# Mutating an antibody against a Shewanella monooxygenase

The target is a Shewanella protein annotated as an antibiotic biosynthesis monooxygenase.

Target sequence: MNKVTLTGYILVPEAELKAVIEALKVHSQLTKQEPGCLSFSVTQDASNPFKFYVSETFKNQQAFDHHQQRTSHSNWALVSKNVSRHYQFNSLIKD

The binder is an antibody Fv, made of heavy chain (HC) and light chain (LC) variable domains.

Starting design: VH: QVQLVQSGAEVKKPGSSVKVSCKASGGSISYYIVSWVRQAPGQGLEWMGGIIPLLGKINYAQKFQGRVTITADESTSTAYMELSSLRSEDTAVYYCARRGIIFPDNTFWGQGTLVTVSS VL: DIQMTQSPSSLSASVGDRVTITCRASQSIGDDLNWYQQKPGKAPKLLIYAANRLESGVPSRFSGSGSGTDFTLTISSLQPEDFATYYCQQDDGTRSTFGQGTKVEIK

Predicted starting complex, target first:
């Protein structure tokens, strides 16, 4: 019942990489400050610099929904509008 | 697999310059950060500077400002560090390291280059 | 440049001991703090980044804590392969400073 885990990766257009990188650092800091955020990880692929692996864990669905609401109104949402997202959710699995 | 290979050991006289190379294979340097770190015998790690080719940014530690020049050749995936006006206290192993732009996870280190400054 | 003061400079410990190493920044650095391990003749190995994130492949007996100016590396149960020198590093991707190092020796 509890945790919501989001894993996957994003692909960033080369022309937008500089802006996305700058915004992503701020987005990470804000996400880690959210009360229900248990972990947040973004890893740049060692061979494809436009690919970033994402792993996020929230204590429950309410925490994840709050994260989604904050994110949708953030500078990250604006800057990342052309980023393609390839995510999986593992919300129904107890640890 | 990403690997950083540095140029070989050098023996230099005081007052001369040294240029150490760091070639990345299995990956690029253009979209990452390359840092230079040195370590004198029996001493700690000392950050010298770094380059972020994507952002056009180069930064040097205050201690080395004016003596160090860091460059990158993106076409060969090679970074360079040149240290001028060498002194005996510049005898050290010089490392390059490549990290992600946002977080330093998956940092790769070169094997190190011994530079000996002696008369 | 930001200064990083690491303590102790050395310590002696036995296998199985809990080891704690501290690092203080001259100004707030948020969570831009890494921990490295280095053995003689080898390049440094990243253990912890972003103050408390364990690097892939690093044993869970290593942990990091702190934010702002005061940071701690903990080894919960020291193993034979952990005898090494440990460095903290302030690293915001643009500029960096290492602490002076802590040598962990067998007692």
């Amino acid at each position: 019942m509890n945790k919501v885990t989001l894993t996957g990766y994003i692909l960033v257009p080369e022309a937008e990489l500089k802006a996305v990188i700058e915004a992503l650092k701020v987005h990470s800091q804000l996400t880690k400050q959210e009360p229900g955020c248990l972990s947040f990880s973004v890893t740049q692929d060692a061979s494809n610099p436009f690919k970033f692996y994402v792993s996020e864990t929230f204590k429950n669905q309410q925490a994840f929904d709050h994260h989604q609401q904050r994110t949708s109104h953030s500078n990250w949402a604006l800057v990342s509008k052309n980023v393609s997202r390839h995510y999986q959710f593992n919300s129904l699995i107890k640890d | 697999q990403v690997q950083l290979v540095q140029s070989g050991a050098e023996v230099k006289k005081p007052g001369s310059s040294v240029k150490v190379s760091c070639k990345a294979s299995g990956g690029s340097i253009s979209y990452y950060i390359v840092s230079w770190v040195r370590q004198a015998p029996g001493q700690g790690l000392e950050w010298m500077g770094g380059i972020i080719p994507l952002l056009g940014k180069i930064n040097y530690a205050q201690k080395f400002q004016g003596r160090v020049t860091i460059t990158a050749d993106e076409s060969t995936s090679t970074a360079y560090m040149e240290l001028s006006s060498l002194r005996s206290e510049d005898t050290a192993v010089y490392y390059c390291a490549r990290r992600g732009i946002i977080f330093p996870d998956n940092t790769f280190w070169g094997q190190g280059t011994l530079v000996t400054v002696s008369s | 440049d930001i200064q990083m003061t690491q303590s102790p400079s050395s310590l002696s410990a036995s296998v199985g001991d809990r080891v704690t190493i501290t690092c203080r920044a001259s100004q707030s650095i948020g969570d831009d703090l890494n921990w490295y391990q280095q053995k003689p003749g080898k390049a440094p190995k990243l253990l912890i980044y972003a103050a408390n994130r364990l690097e892939s492949g690093v044993p869970s007996r290593f942990s990091g804590s702190g934010s702002g100016t005061d940071f701690t590396l903990t080894i919960s149960s020291l193993q034979p392969e952990d005898f090494a020198t440990y460095y903290c590093q302030q690293d915001d991707g643009t500029r960096s400073t290492f602490g002076q190092g802590t040598k962990v020796e067998i007692k």

The site spans a helical surface (E14 to K32), a strand (S39 to Q44), the loop after it (D45 to F50) and nearby F52. Numbering runs sequentially along each chain, without an antibody scheme. Binder residues carry HC or LC, and unprefixed residues belong to the target.

Each mutant is made from, and compared with, the best design so far, which we call the working design. All structures and binding effects here are a model's predictions, and none has been measured.

## 1. HC Y32V

HC Y32V, in CDR-H1, is predicted to bind much more weakly. The tyrosine lies against Q44 and P49 and hydrogen-bonds to the backbone of D45 and A46. Valine, probably too short to reach this loop, keeps no lasting contact. HC L55 picks up E22, but the starting sequence remains the working design.

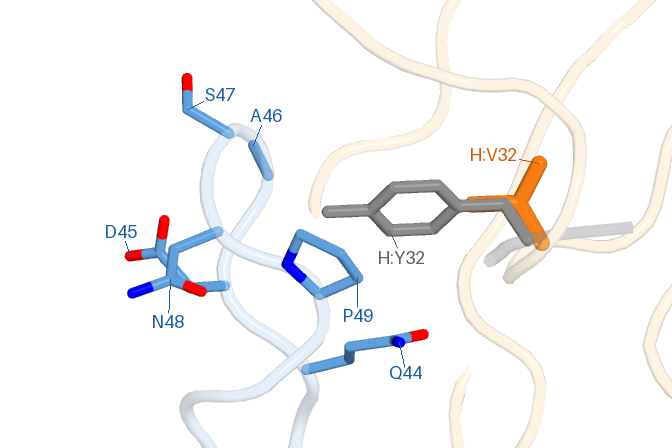
HC Y32V beside the Q44 to P49 stretch, with the old side chain gray, the new one orange and target residues blue. These views use one predicted model apiece and draw its polar contacts as dashes; the text counts only contacts that most of the models share.

## 2. HC Y31W

Next door, HC Y31W lowers predicted affinity sharply. Tryptophan preserves the packing on L17, P49 and F50 and the backbone hydrogen bond to Q44, but only rests against E14, where tyrosine makes a hydrogen bond. A hydroxyl suits that carboxylate, and a larger ring apparently cannot replace it. The tyrosine stays.

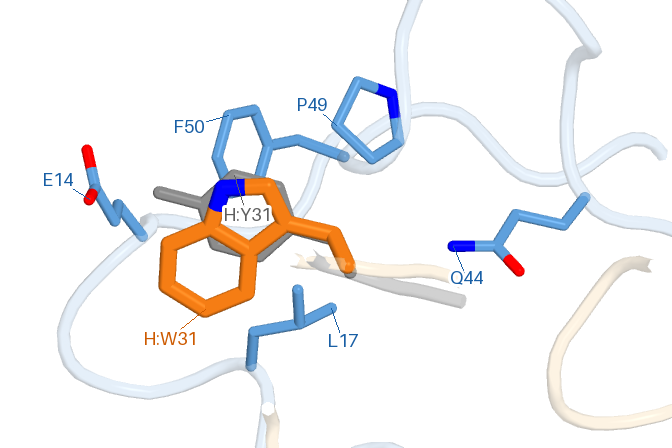
HC Y31W with E14, L17, Q44, P49 and F50.

## 3. HC D105G

With HC D105G, in CDR-H3, the modelled interaction gets stronger. The aspartate touches and hydrogen-bonds to T43, whereas glycine only grazes T43 and Q44.

The gains come from other residues. HC N106 now hydrogen-bonds to the Q44 backbone and LC Y49 to T43, while LC R53 switches its hydrogen bond from the F40 backbone to S41. Removing the side chain may give these groups room to settle against the strand. This mutant becomes the working design.

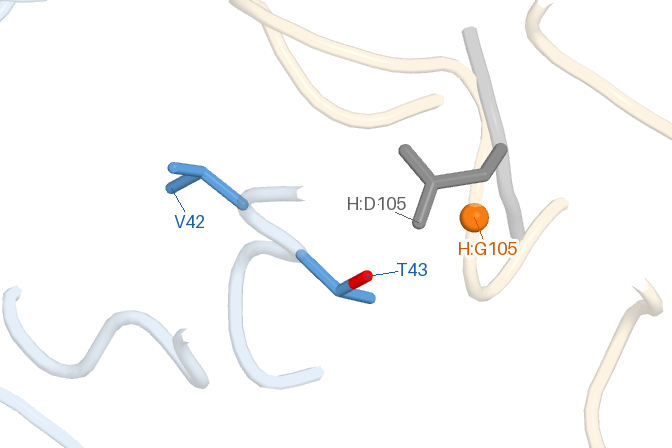
HC D105G near V42 and T43.

## 4. HC L55F

HC L55F, in CDR-H2, is predicted to bind more tightly. Leucine touches only K18, while phenylalanine spreads across K18, I21 and E22. Lysine and glutamate have nonpolar stems beneath their charged tips, so a broad ring plausibly finds more helix surface to cover. The mutation is carried forward.

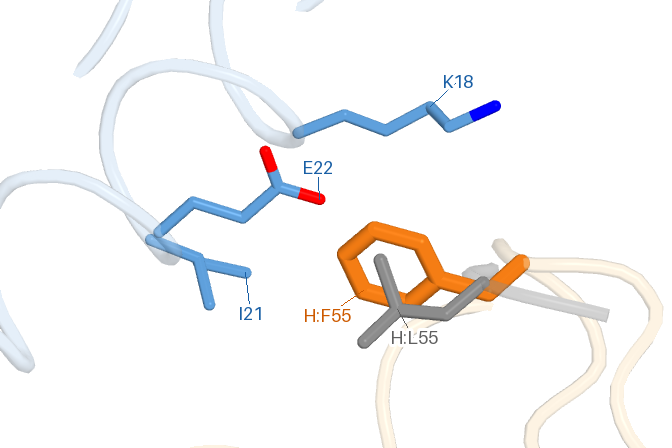
HC L55F with K18, I21 and E22.

## 5. HC Y32F and HC N106F

Combining HC Y32F with HC N106F makes predicted binding far weaker. The model cannot place the antibody with confidence, so there are no new contacts to interpret. Both original side chains can hydrogen-bond, and in the working design HC Y32 bonds to the backbone of D45 and A46, and HC N106 to that of Q44. Phenylalanine side chains cannot do this, though either change could be responsible. Neither is kept.

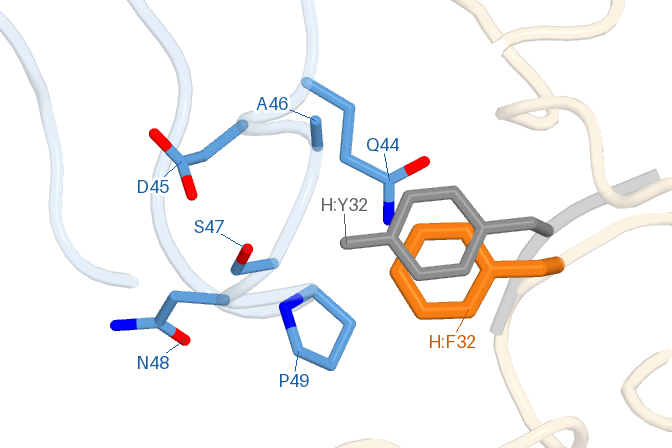
HC Y32F beside target residues Q44 to P49.

## 6. HC F108P

Predicted affinity is lower with HC F108P, at the end of CDR-H3. Phenylalanine sits against the small methyl group of A46, and proline loses that contact. LC Y49 also goes from hydrogen-bonding with T43 to simply touching it. Lost packing is a likely cost, and proline may constrain the backbone too. The working design is unchanged.

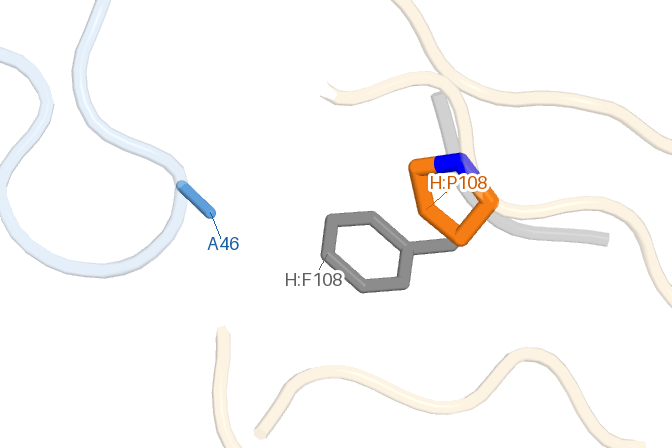
HC F108P near A46.

## 7. HC Y32A

The modelled interaction gets much weaker with HC Y32A. Like valine, alanine has no stable hold on the Q44 to P49 stretch. Hydrogen bonds from HC Y31 to E14 and from the HC I101 backbone to Q44 also disappear, suggesting that the ring helps position its neighbours. The mutation is dropped.

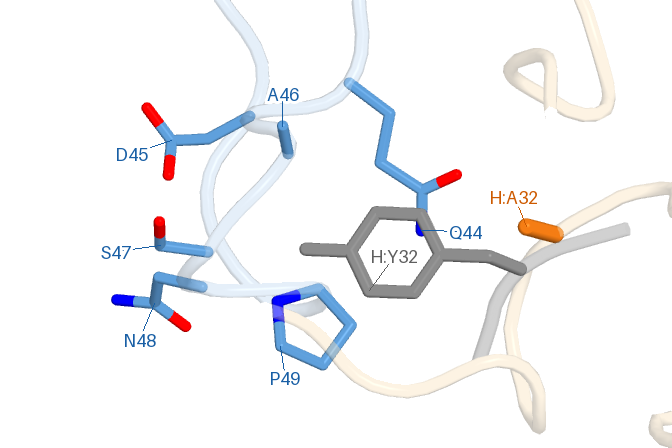
HC Y32A with target residues Q44 to P49.

## 8. HC Y31D

HC Y31D brings a large fall in predicted affinity. Aspartate retains L17, P49 and the backbone bond to Q44, but gives up F50 and the hydrogen bond to E14. HC I102 also leaves F52. A short acid is probably a poor match for a largely nonpolar patch bordered by a glutamate, and it is not adopted.

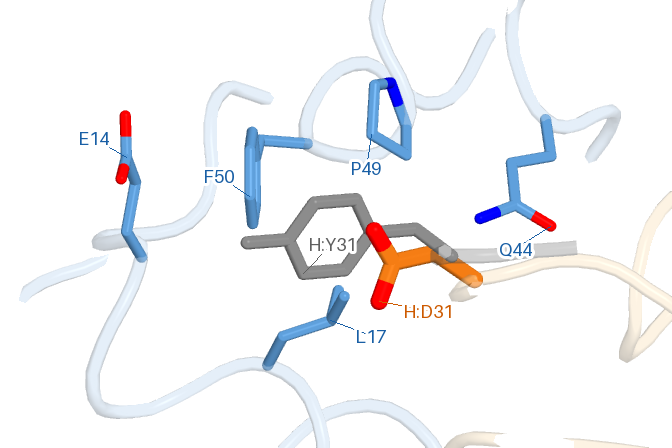
HC Y31D with E14, L17, Q44, P49 and F50.

## 9. HC Y31N and HC F108I

Together, HC Y31N and HC F108I are predicted to bind far more weakly. Asparagine loses E14 and F50 just as aspartate does, which hints that reach matters even without a charge. Isoleucine fails to hold A46, HC V2 also loses A46, and HC I102 loses F52. The cost cannot be divided between the mutations, and both are discarded.

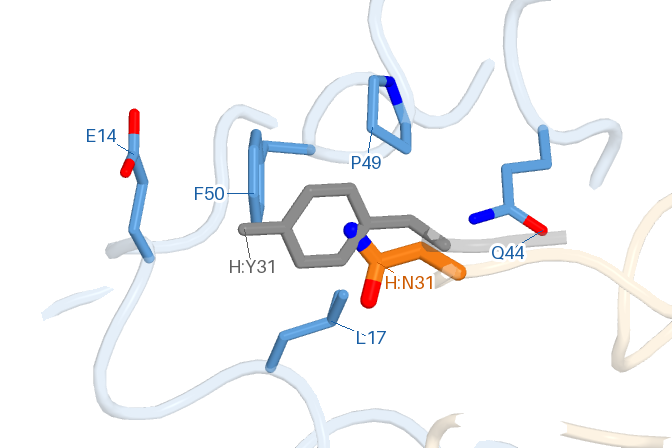
HC Y31N with E14, L17, Q44, P49 and F50.

## 10. HC G27R and HC F108A

For HC G27R with HC F108A, the modelled interaction gets weaker. At HC position 27, in CDR-H1, neither glycine nor arginine engages the target consistently. Alanine gives up the phenylalanine's contact with A46. That loss fits the proline result, although an indirect effect of the arginine cannot be excluded. The pair is left behind.

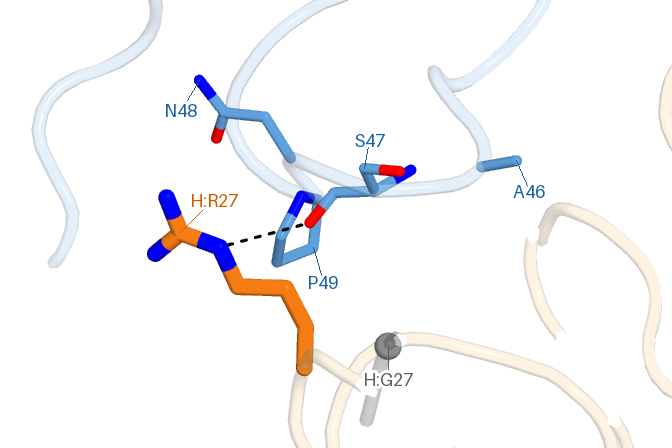
HC G27R near A46, S47, N48 and P49.

## 11. HC I102T and HC F103D

HC I102T with HC F103D, both in CDR-H3, raises predicted affinity. In the working design, the isoleucine contacts I21, L24 and F52, and the phenylalanine contacts V42. Threonine keeps F52, takes over V42 and hydrogen-bonds to its backbone. Aspartate touches T43 and hydrogen-bonds to it.

Small polar side chains seem to suit this strand, which offers an accessible backbone and a hydroxyl. Neither mutation is tested alone, so the credit goes to the pair, and both enter the working design.

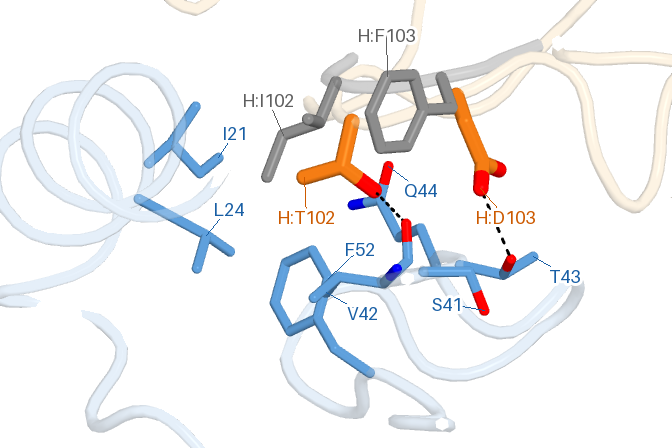
HC I102T and HC F103D with I21, L24, S41 to Q44 and F52.

## 12. HC Y32D and HC D103N

The mutant carrying HC Y32D and HC D103N is predicted to bind much more weakly. HC N103 keeps the T43 contacts and adds a hydrogen bond to the V42 backbone, but HC D32 only brushes Q44. HC V2 and HC R98 both let go of A46, and HC T102 loses its packing on V42. Given the earlier single mutants, the missing ring is the likelier cause, though this pair cannot prove it. Neither mutation is retained.

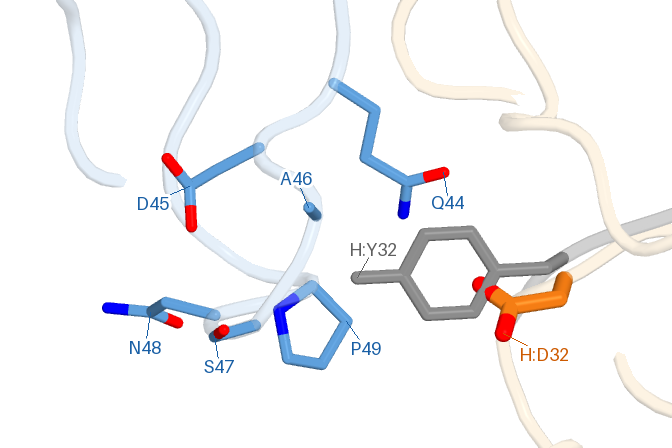
HC Y32D beside target residues Q44 to P49.

## 13. HC I101Y and LC R53N

HC I101Y with LC R53N leaves predicted affinity about the same. In CDR-H3, tyrosine matches isoleucine's contact with I21 and backbone bond to Q44. In CDR-L2, the arginine, by now back on the F40 backbone and lying against S41, gives way to an asparagine that scarcely reaches S41.

HC D103 trades T43 for hydrogen bonds to the V42 backbone, HC T102 gains L24, and HC N106 loses A46. These shifts may cancel out, and the working design stands.

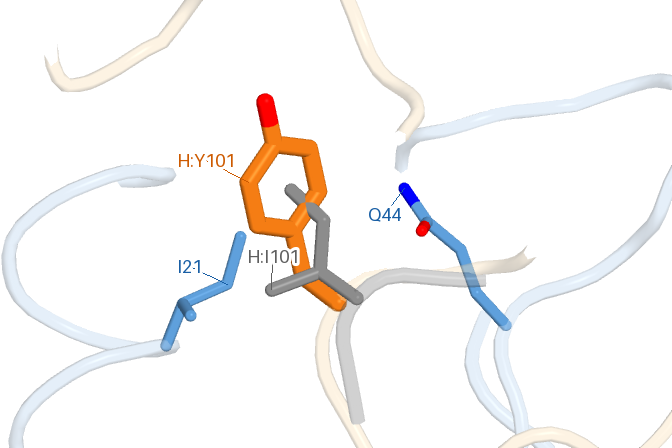
HC I101Y with I21 and Q44.

## 14. HC F55Y

With HC F55Y, the modelled interaction is essentially unchanged. Tyrosine still covers K18 and E22, but loses I21 and adds no hydrogen bond. Either ring appears adequate, so the I21 contact alone is unlikely to explain the advantage over leucine. Phenylalanine stays.

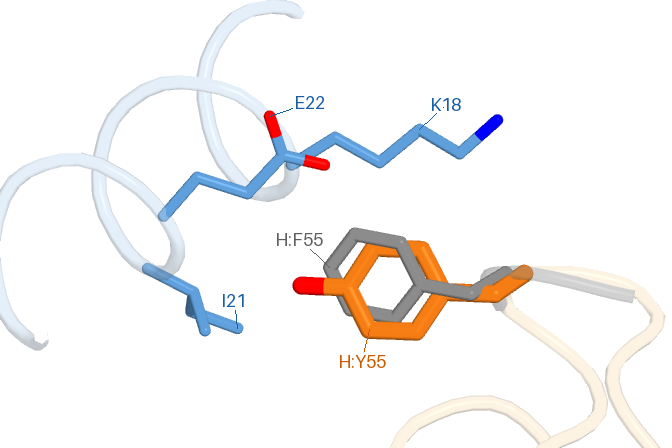
HC F55Y with K18, I21 and E22.

## 15. HC Y32H

HC Y32H is predicted to bind about as tightly as the working design. Yet histidine makes only glancing contact with Q44 and P49 and lacks tyrosine's hydrogen bonds to D45 and A46. HC I101 gains F52, while HC V2 loses A46. These contacts do not readily explain the tolerance. A polar aromatic ring may be enough to support the surrounding loops, even without those bonds. The tyrosine is kept.

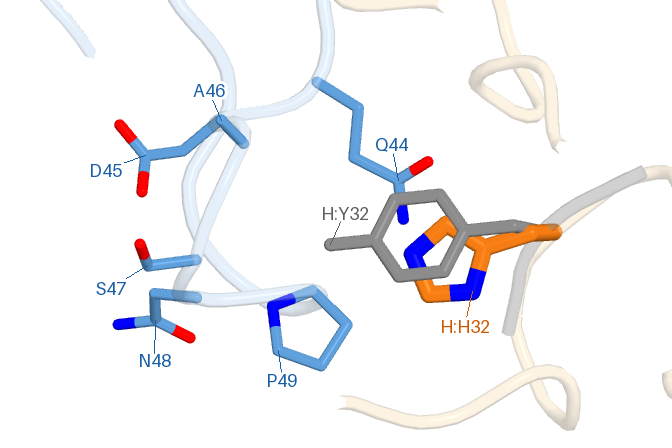
HC Y32H beside target residues Q44 to P49.

## The final design

The best design is mutant 11, carrying HC L55F, HC I102T, HC F103D and HC D105G. Its interface is modelled with confidence, and it is predicted to bind much more tightly than the starting antibody.

Final design: VH: QVQLVQSGAEVKKPGSSVKVSCKASGGSISYYIVSWVRQAPGQGLEWMGGIIPLFGKINYAQKFQGRVTITADESTSTAYMELSSLRSEDTAVYYCARRGITDPGNTFWGQGTLVTVSS VL: DIQMTQSPSSLSASVGDRVTITCRASQSIGDDLNWYQQKPGKAPKLLIYAANRLESGVPSRFSGSGSGTDFTLTISSLQPEDFATYYCQQDDGTRSTFGQGTKVEIK

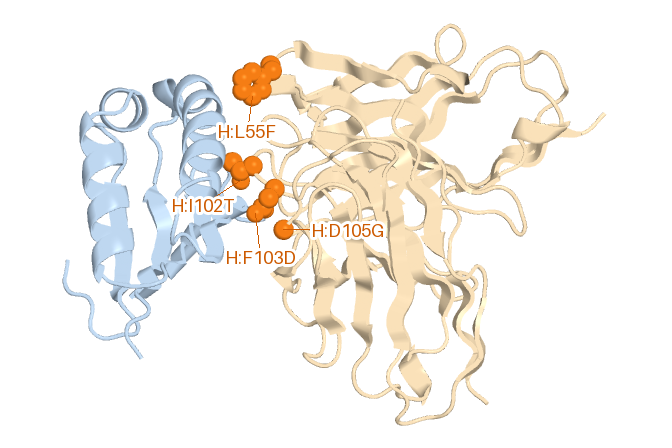
The whole final complex, with the target pale blue, the binder pale orange and side chains that differ from the start as orange spheres.

## What this target wants

The predictions favor two aromatic anchors in CDR-H1. HC position 31 does best with tyrosine, which covers L17, P49 and F50 while hydrogen-bonding to E14. HC position 32 suits a polar ring, tyrosine or histidine, beside Q44 and P49.

On the helix, the model prefers phenylalanine or tyrosine at HC position 55, over K18 and E22. Along V42 to Q44, it favors the small polar pair HC T102 and HC D103, with glycine at HC position 105 apparently making room for HC N106 and LC Y49. Around A46, it favors keeping HC F108. The HC R98 hydrogen bond to the A46 backbone and the salt bridge from LC D31 to K32 also feature in the final interface, though neither residue is mutated.

The predictions argue against tryptophan or short polar side chains at HC position 31, small nonaromatic ones at HC position 32, phenylalanine at HC positions 32 and 106 together, and removing the ring at HC position 108.